The target is aminopyrimidine aminohydrolase from Bacillales: MSFTQYLREKADSIWQANHKHPFVQEIGSGTLDIEAFKYYMKQDYLYLIEYSRVFALGAVKAPDLETMAIFSNYLQSTLNEEMALHRSYAKRLGISEEELENEEPAATTLSYSSYMISEAQKGSLAHLIAAILPCAWSYAEIGQTLATIPGAMDHPNYGEWVQMYQSEEFAEIANWLKQQLDSLTASVNEKEKEQLEAIFIRSSQFEYLFWEMSYQQRSWT

The starting design is an 85-residue minibinder: SESEREVLAALRRNRYLAARLIVRYYNVGASDPALFSGGKFNTAFSQRLIADIRALLARKGVDASVIDRGQSVIARFIAEELEEL

Folding the sequences together gives this model.
């Protein structure tokens, strides 16, 4: 059993809670309150800025040129493709560019992005990957699950979200990160594996809190 | 037409991938006046993008003759996405 398979098993209860969260379920059924989704889109925009910084840190920490180039490509793709698509999608939902640029992070958004940056800066490349892998991998899992619901990919407001996260291109990011983490942990001791597990679980918990924050449209209370 | 409706439905079902192709072309061409001017790609650059979108639709199971008959829908889709960028 690979280390990332072990992590997925250890996180199973929180990942099941993510899948079952009303926000996620209601994207799939098309019944989510559009104002909750718009709130999510604004907070996710802020999260993506910090997420892209983590890809930059990954390039800095890369042990060889091939790994450095791949992190650099993910940074470039996030900044110049994902964020452009995010702005365009937000605009179709009625969120202005001014709203996006002026959005302030909610408590959960700030805590999650700060945690992710802190672990990425202070630890090894493995710690960095453990911090961001739940985001990439759980979204791919959720997207693939929701895509099996009839009509989910065709919904005028939520279909594009499902399409994005069920895509092969998105899944490749998660798969590459899993391969890197498995490789980096092939010779690490159990204490390091316990640290990486704790990070992976905490980021998974932040994923849940992000759904809850979005569903409740909760900022600092 | 029925072909146009089928192409449009396929583009909307695969909007993320289609829009991502358009954004890639925009990122290459938008700062080059020889490629992009007045909110539009030049003819040759646009035809390359159309070819890539046609290939996407074919991979998603849309019949080639349907894609041919619905090509104007692809051009309109590109124009609408570019306007949002």
């Amino acid at each position: 059993m690979s280390f990332t398979q072990y992590l997925r098993e250890k996180a199973d209860s929180i990942w099941q809670a993510n899948h079952k969260h009303p926000f996620v379920q209601e994207i799939g059924s098309g019944t989510l309150d559009i104002e909750a989704f718009k709130y999510y889109m604004k907070q996710d925009y802020l999260y993506l800025i910090e997420y892209s910084r983590v890809f930059a840190l990954g390039a800095v920490k890369a042990p060889d040129l091939e790994t450095m180039a791949i992190f650099s490509n993910y940074l470039q793709s996030t900044l110049n493709e994902e964020m452009a698509l995010h702005r365009s999608y937000a605009k179709r939902l009625g969120i202005s560019e001014e709203e996006l640029e002026n959005e302030e992070p909610a408590a959960t958004t700030l805590s999650y992005s700060s945690y992710m940056i802190s672990e990425a800066q202070k630890g090894s490349l493995a710690h960095l990957i453990a911090a961001i892998l739940p985001c990439a991998w759980s979204y791919a899992e959720i997207g693939q699950t929701l895509a099996t619901i009839p009509g989910a990919m065709d919904h005028p407001n939520y279909g594009e979200w499902v399409q994005m996260y069920q895509s092969e291109e998105f899944a490749e990011i998660a798969n590459w990160l899993k391969q890197q983490l498995d490789s980096l942990t092939a010779s690490v001791n159990e204490k390091e594996k316990e640290q990486l597990e704790a990070i992976f679980i905490r980021s998974s918990q932040f994923e849940y809190l992000f759904w809850e924050m979005s569903y409740q449209q909760r900022s600092w209370t | 037409s029925e072909s146009e409706r089928e192409v449009l439905a396929a583009l909307r079902r695969n909007r993320y991938l289609a829009a991502r192709l358009i954004v890639r072309y925009y990122n290459v061409g938008a700062s080059d006046p020889a490629l992009f001017s007045g909110g539009k790609f030049n003819t040759a650059f646009s035809q390359r993008l159309i070819a890539d979108i046609r290939a996407l639709l074919a991979r998603k199971g849309v019949d080639a003759s349907v894609i041919d008959r619905g090509q104007s829908v692809i051009a309109r889709f590109i124009a609408e996405e570019l306007e949002e960028l």

The site on the target is mostly helical. Hydrophobic Leu85 lies among acidic residues, including Glu81, Asp154, Glu160 and Glu169, along with polar Ser88 and Gln163 and basic Lys91 and Arg92. The binder meets this surface with its first and third helices. Every structure and outcome here is computed, and nothing about binding has been measured. Each step mutates the template, meaning the best binder design so far.

## Step 1: Positions 19 and 20

In the binder's first helix, Ala19 grazes target Leu85, while Arg20 forms a salt bridge with target Glu81 and rests against Leu85 and Glu169. What happens with p.Ala19Thr and p.Arg20Val?

The pair gives a large predicted loss, and the binder can no longer be placed reliably. Removing the charge may matter, as may putting two beta-branched residues into a helix, but their effects cannot be separated.

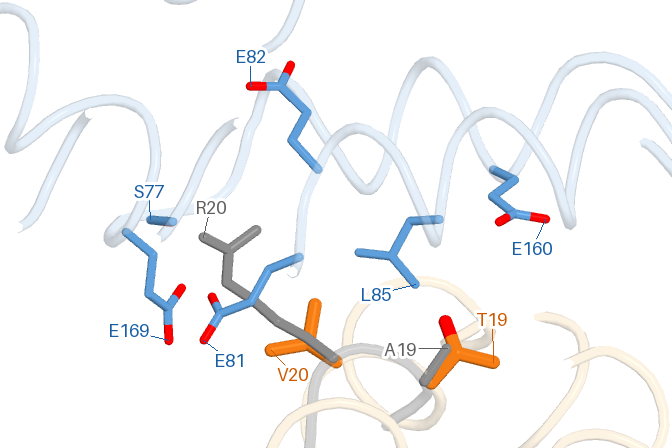
The mutations p.Ala19Thr and p.Arg20Val, with old side chains gray, new ones orange, and target residues including Glu81, Leu85 and Glu169 blue. Each close-up shows one of several predicted models, with close polar atoms joined by dashes; the text follows the consensus of the predictions, so the two can differ.

## Step 2: Positions 13 and 16

Binder Arg13 pairs with target Asp154, and binder Tyr16 lies against target Leu85, Gln163, Met164 and Ser167. Both make backbone hydrogen bonds to Gln163. How do p.Arg13Gly and p.Tyr16Leu fare?

Together they are predicted to be very harmful, leaving no trustworthy model of the complex. Glycine may loosen the helix besides removing a salt bridge, and leucine probably covers less surface than the aromatic ring.

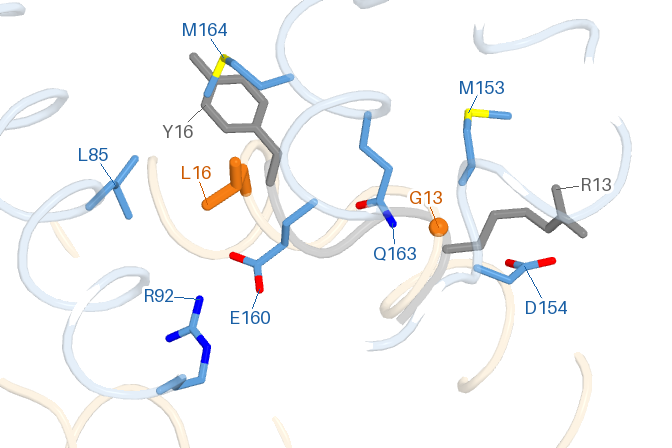
The mutations p.Arg13Gly and p.Tyr16Leu near target Leu85, Asp154, Gln163 and Met164.

## Step 3: Position 15

Binder Arg15 forms a salt bridge with target Glu160, leans on Arg92 despite their shared charge, and makes a backbone hydrogen bond to Gln163. What does p.Arg15Lys do?

It brings a predicted loss. Lysine still touches Glu160 and keeps the backbone bond, but loses the salt bridge and the packing against Arg92. Binder Tyr16 and Arg20 also let go of target Ser167 and Glu169, respectively. Arginine's flat guanidinium group seems to offer something beyond charge.

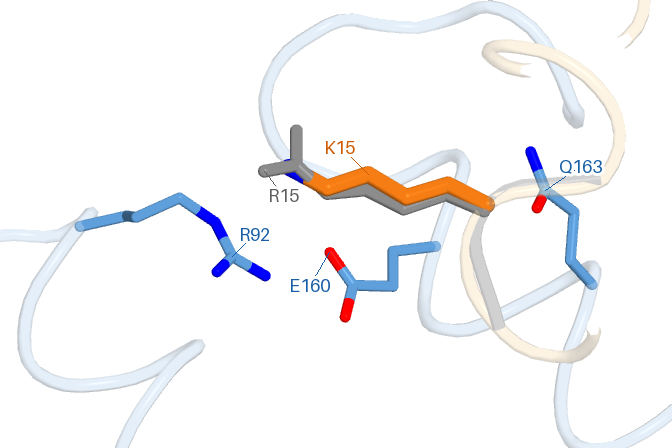
The mutation p.Arg15Lys beside target Arg92, Glu160 and Gln163.

## Step 4: Position 19

Binder Ala19 makes only glancing contact with target Leu85. What follows from p.Ala19Lys?

The result is a predicted gain, and this design becomes the template. Lys19 lies along target Leu85, hydrogen-bonds to Ser88 and forms a salt bridge with Glu160. These contacts apparently outweigh the nearby positive charge of target Arg92, along with binder Arg15 losing its bridge to Glu160 and binder Tyr16 leaving target Ser167.

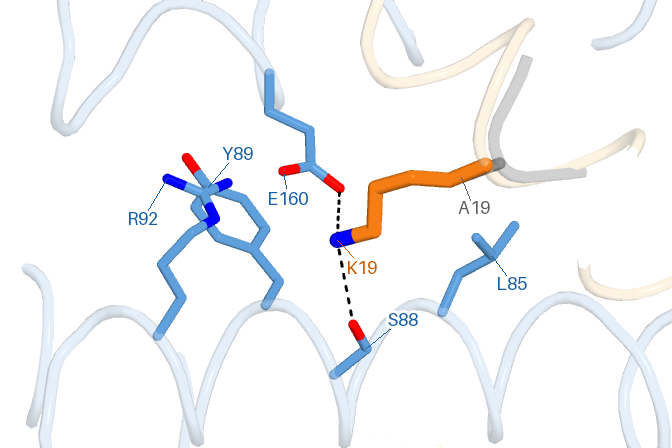
The mutation p.Ala19Lys among target Leu85, Ser88, Arg92 and Glu160.

## Step 5: Position 20

In this template, binder Arg20 pairs with target Glu81 and Glu82, hydrogen-bonds to Ser77 and touches Leu85. How does p.Arg20Asn compare?

A large predicted loss follows. Asparagine keeps only the Leu85 contact, and binder Tyr16 loses a hydrogen bond to target Glu82. A short, neutral side chain probably cannot engage these acidic residues.

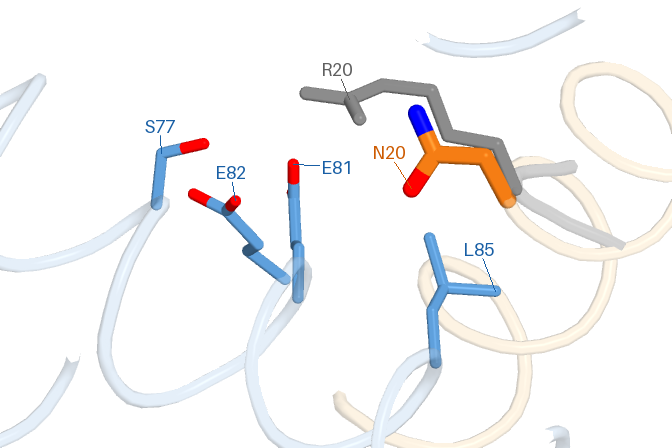
The mutation p.Arg20Asn with target Ser77, Glu81, Glu82 and Leu85.

## Step 6: Position 15

Binder Arg15 now rests against target Arg92 and Glu160 without a salt bridge, keeping its backbone bond to Gln163. What is the effect of p.Arg15Glu?

The reversal is predicted to be very harmful, and no dependable binding arrangement emerges. Although glutamate could complement Arg92, repulsion from Glu160 and the loss of arginine's packing may dominate.

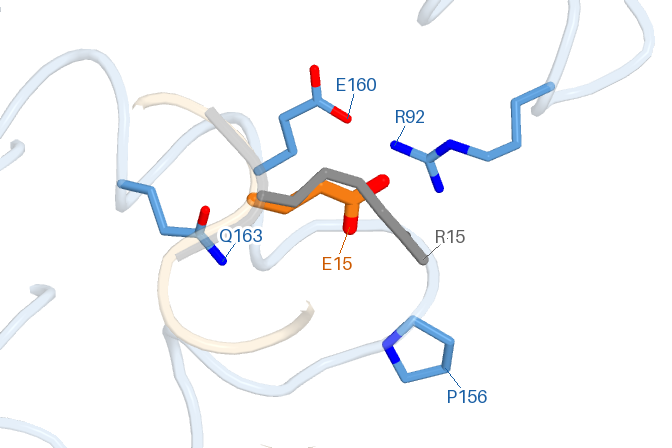
The mutation p.Arg15Glu, overlaid on the template's pose, near target Arg92, Glu160 and Gln163.

## Step 7: Positions 12, 15 and 19

Binder Arg12 and Arg15 make backbone bonds to target Gln163, while binder Arg15 and Lys19 both contact target Glu160. What comes of p.Arg12Tyr, p.Arg15Asn and p.Lys19Asn?

The predicted loss is large, with the binder's placement uncertain. Stripping three positive charges from a helix facing acidic residues is a plausible cause, though no single mutation can be blamed.

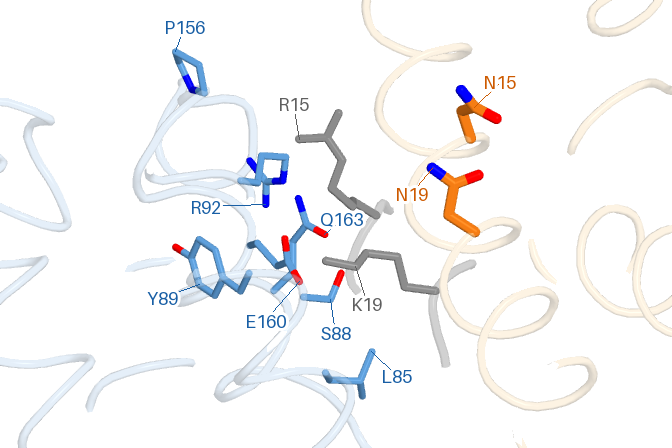
The mutations p.Arg15Asn and p.Lys19Asn, overlaid on the template's pose, near target Leu85, Ser88, Arg92 and Glu160.

## Step 8: Positions 13, 19 and 20

Binder Arg13 pairs with target Asp154, binder Lys19 with target Glu160, and binder Arg20 with target Glu81 and Glu82. Where do p.Arg13Ser, p.Lys19Ile and p.Arg20His lead?

This combination is predicted to be very harmful and yields no convincing complex. Serine and isoleucine are neutral, and histidine mostly so, which suggests that the salt bridges go unreplaced.

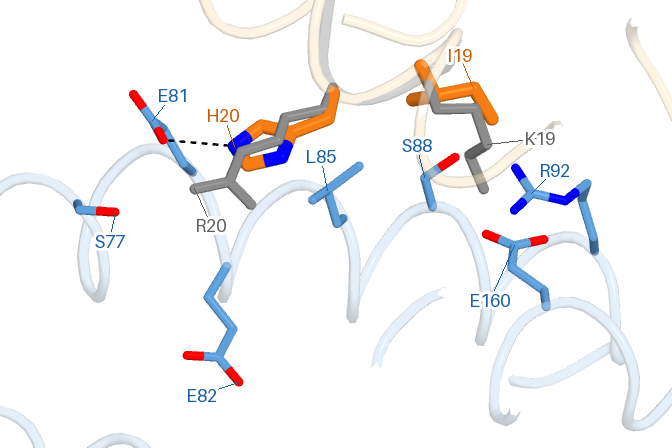
The mutations p.Lys19Ile and p.Arg20His with target Glu81, Glu82, Leu85 and Glu160.

## Step 9: Positions 15, 24 and 84

Binder Arg15 touches target Arg92 and Glu160, and binder Arg24 pairs with target Glu81. In the binder's third helix, Glu84 hydrogen-bonds to target Ser88. What do p.Arg15Lys, p.Arg24Met and p.Glu84Pro do together?

They produce a large predicted loss, with no reliable structure to inspect. Lys15 is already unfavorable alone in step 3; removing a salt bridge and introducing a helix-disrupting proline may add to the cost.

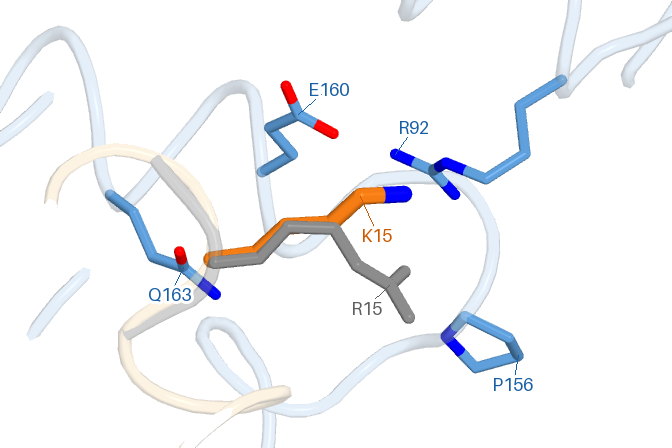
The mutation p.Arg15Lys, overlaid on the template's pose, beside target Arg92, Glu160 and Gln163.

## Step 10: Positions 5 and 84

Binder Arg5, early in the first helix, has no consistent target contact, while binder Glu84 bonds to target Ser88. How does the design respond to p.Arg5Glu and p.Glu84His?

The pair is predicted to be helpful, and both mutations enter the template. His84 sits against target Ser88, Lys91 and Arg92. Its ring may supply a useful packing surface, although an indirect contribution from Glu5, still without a stable contact, cannot be excluded.

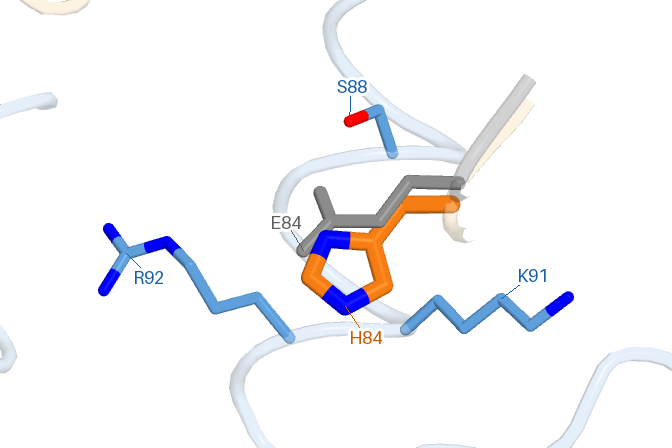
The mutation p.Glu84His beside target Ser88, Lys91 and Arg92.

## Step 11: Positions 8, 14 and 84

In the binder's first helix, Leu8 makes no lasting target contact and Asn14 brushes target Gln163. Binder His84 meets target Ser88, Lys91 and Arg92. What results from p.Leu8Arg, p.Asn14Tyr and p.His84Leu?

A predicted gain carries all three into the template. Arg8 stays uninvolved, Tyr14 only brushes Gln163, and Leu84 has the same partners as histidine. The contacts do not explain the improvement.

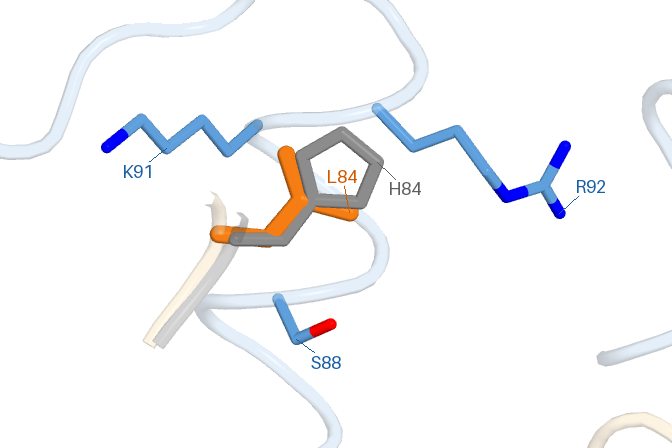
The mutation p.His84Leu beside target Ser88, Lys91 and Arg92.

## Step 12: Positions 12 and 15

Binder Arg12 and Arg15 make backbone bonds to target Gln163, with Arg15 also against target Arg92 and Glu160. How do p.Arg12Asn and p.Arg15Asp fare?

They are predicted to be very harmful. Asn12 adds a hydrogen bond to target Asp154, but Asp15 puts negative charge near Glu160 and touches Gln163 without the backbone bond. Binder Arg13 loses its salt bridge, and binder Tyr16 and Lys19 lose hydrogen bonds. Repulsion at position 15 would fit step 6, though it is not isolated here.

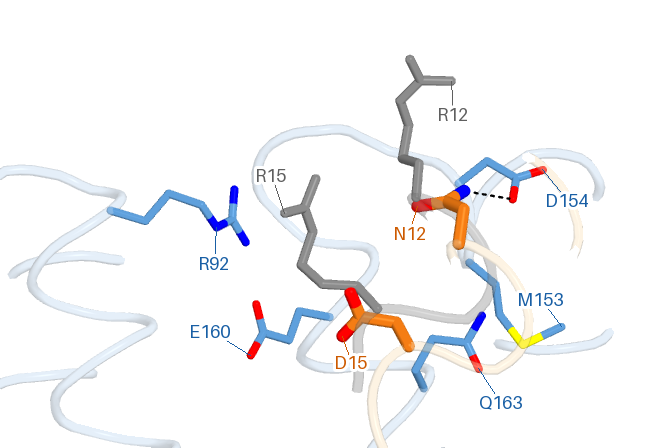
The mutations p.Arg12Asn and p.Arg15Asp with target Arg92, Asp154, Glu160 and Gln163.

## Step 13: Positions 20, 23 and 83

Binder Arg20 now pairs with target Glu169 and touches Leu85, while binder Val23 covers target Ala84 and Leu85. In the binder's third helix, Glu83 makes a backbone bond to target Lys91. What follows from p.Arg20Leu, p.Val23Ala and p.Glu83Pro?

The outcome is a large predicted loss. Leu20 meets target Glu81 and Leu85 without a salt bridge, Ala23 scarcely reaches Leu85, and Pro83 only skims Lys91. Binder Leu84 gains a backbone bond to Lys91 but leaves target Arg92. Lost charge, thinner packing and helix distortion could all contribute.

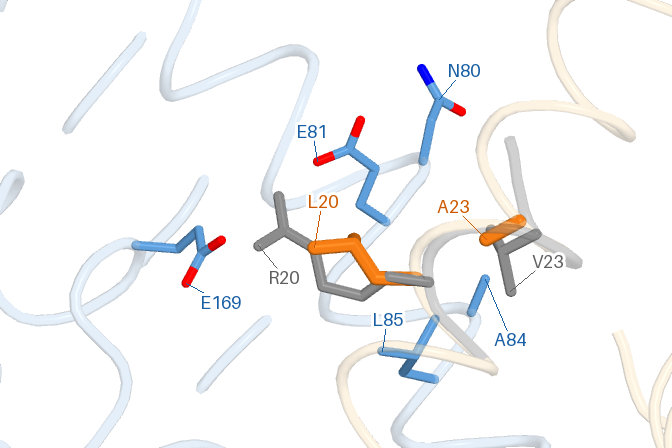
The mutations p.Arg20Leu and p.Val23Ala near target Glu81, Ala84, Leu85 and Glu169.

## Step 14: Position 20

Binder Arg20 lies against target Leu85 and forms a salt bridge with Glu169. What does p.Arg20Lys do?

It is predicted to be harmless, with essentially no change, so the template keeps arginine. Lysine preserves both interactions, and binder Arg24 gains a bridge to Glu169. Set beside asparagine in step 5, this suggests that length and positive charge are what count here.

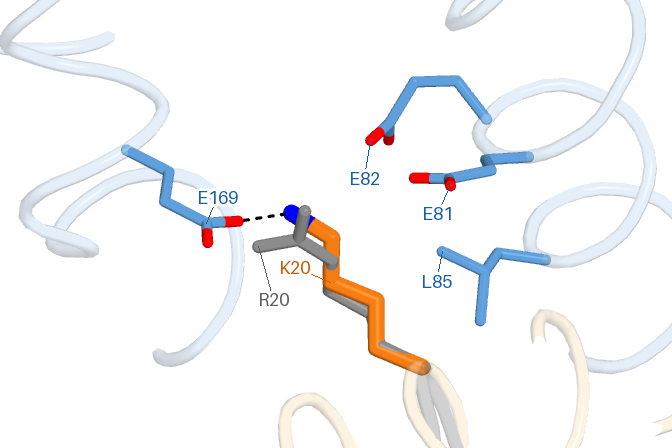
The mutation p.Arg20Lys with target Glu81, Glu82, Leu85 and Glu169.

## Step 15: Positions 17, 19 and 23

Binder Leu17 grazes target Glu169, binder Lys19 engages target Leu85, Ser88 and Glu160, and binder Val23 covers target Ala84 and Leu85. What happens with p.Leu17Val, p.Lys19Arg and p.Val23Leu?

These conservative mutations bring a large predicted loss. Val17 settles against Glu169, Leu23 adds target Glu81, and binder Lys60 pairs with target Glu168 and Glu169. However, Arg19 lacks the Ser88 bond, binder Arg13 loses its bonds to target Asp154 and Gln163, and binder Arg15 stops packing against target Arg92. Bulkier side chains may shift the helix, trading established contacts for less useful ones.

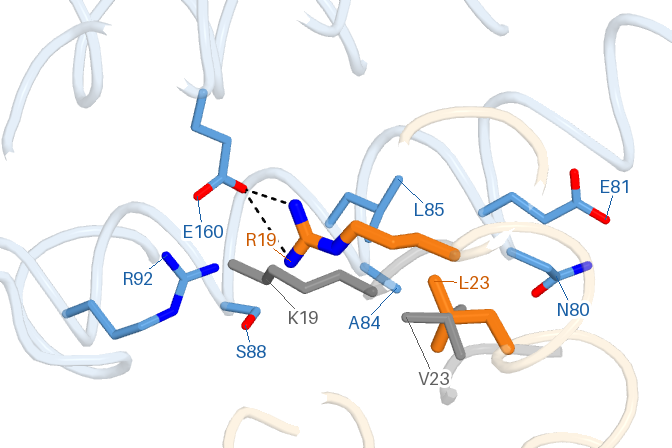
The mutations p.Lys19Arg and p.Val23Leu among target Glu81, Ala84, Leu85, Ser88 and Glu160.

## What the predictions favor

The best design comes from step 11 and represents a large predicted gain over the start. It carries p.Arg5Glu, p.Leu8Arg, p.Asn14Tyr, p.Ala19Lys and p.Glu84Leu.

Its sequence is: SESEEEVRAALRRYRYLAKRLIVRYYNVGASDPALFSGGKFNTAFSQRLIADIRALLARKGVDASVIDRGQSVIARFIAEELELL

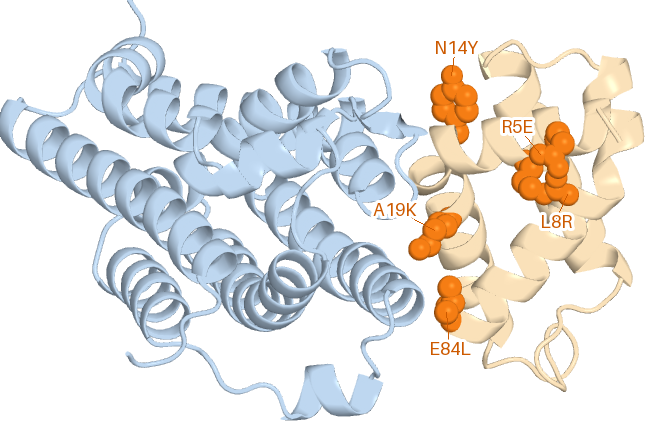
The whole final complex, with the target pale blue, the binder pale orange, and side chains that differ from the start as orange spheres.

The predictions favor a first helix that presents long, positive side chains to the target's acidic residues. The clearest preferences on the binder are arginine at 15, lysine at 19, and either at 20. Binder Tyr16 and Val23 help cover target Leu85, binder Arg13 and Arg24 add salt bridges, and backbone bonds hold target Gln163, although these features are not tested separately. In the third helix, the favored designs place histidine or leucine at 84 against target Ser88, Lys91 and Arg92, always alongside other mutations.

The predictions argue against acidic residues or lysine at binder position 15, and against a short, neutral residue at 20. More tentatively, they disfavor removing several positive charges from the interface together, adding bulk at both 19 and 23, and putting glycine or proline into the contacting helices.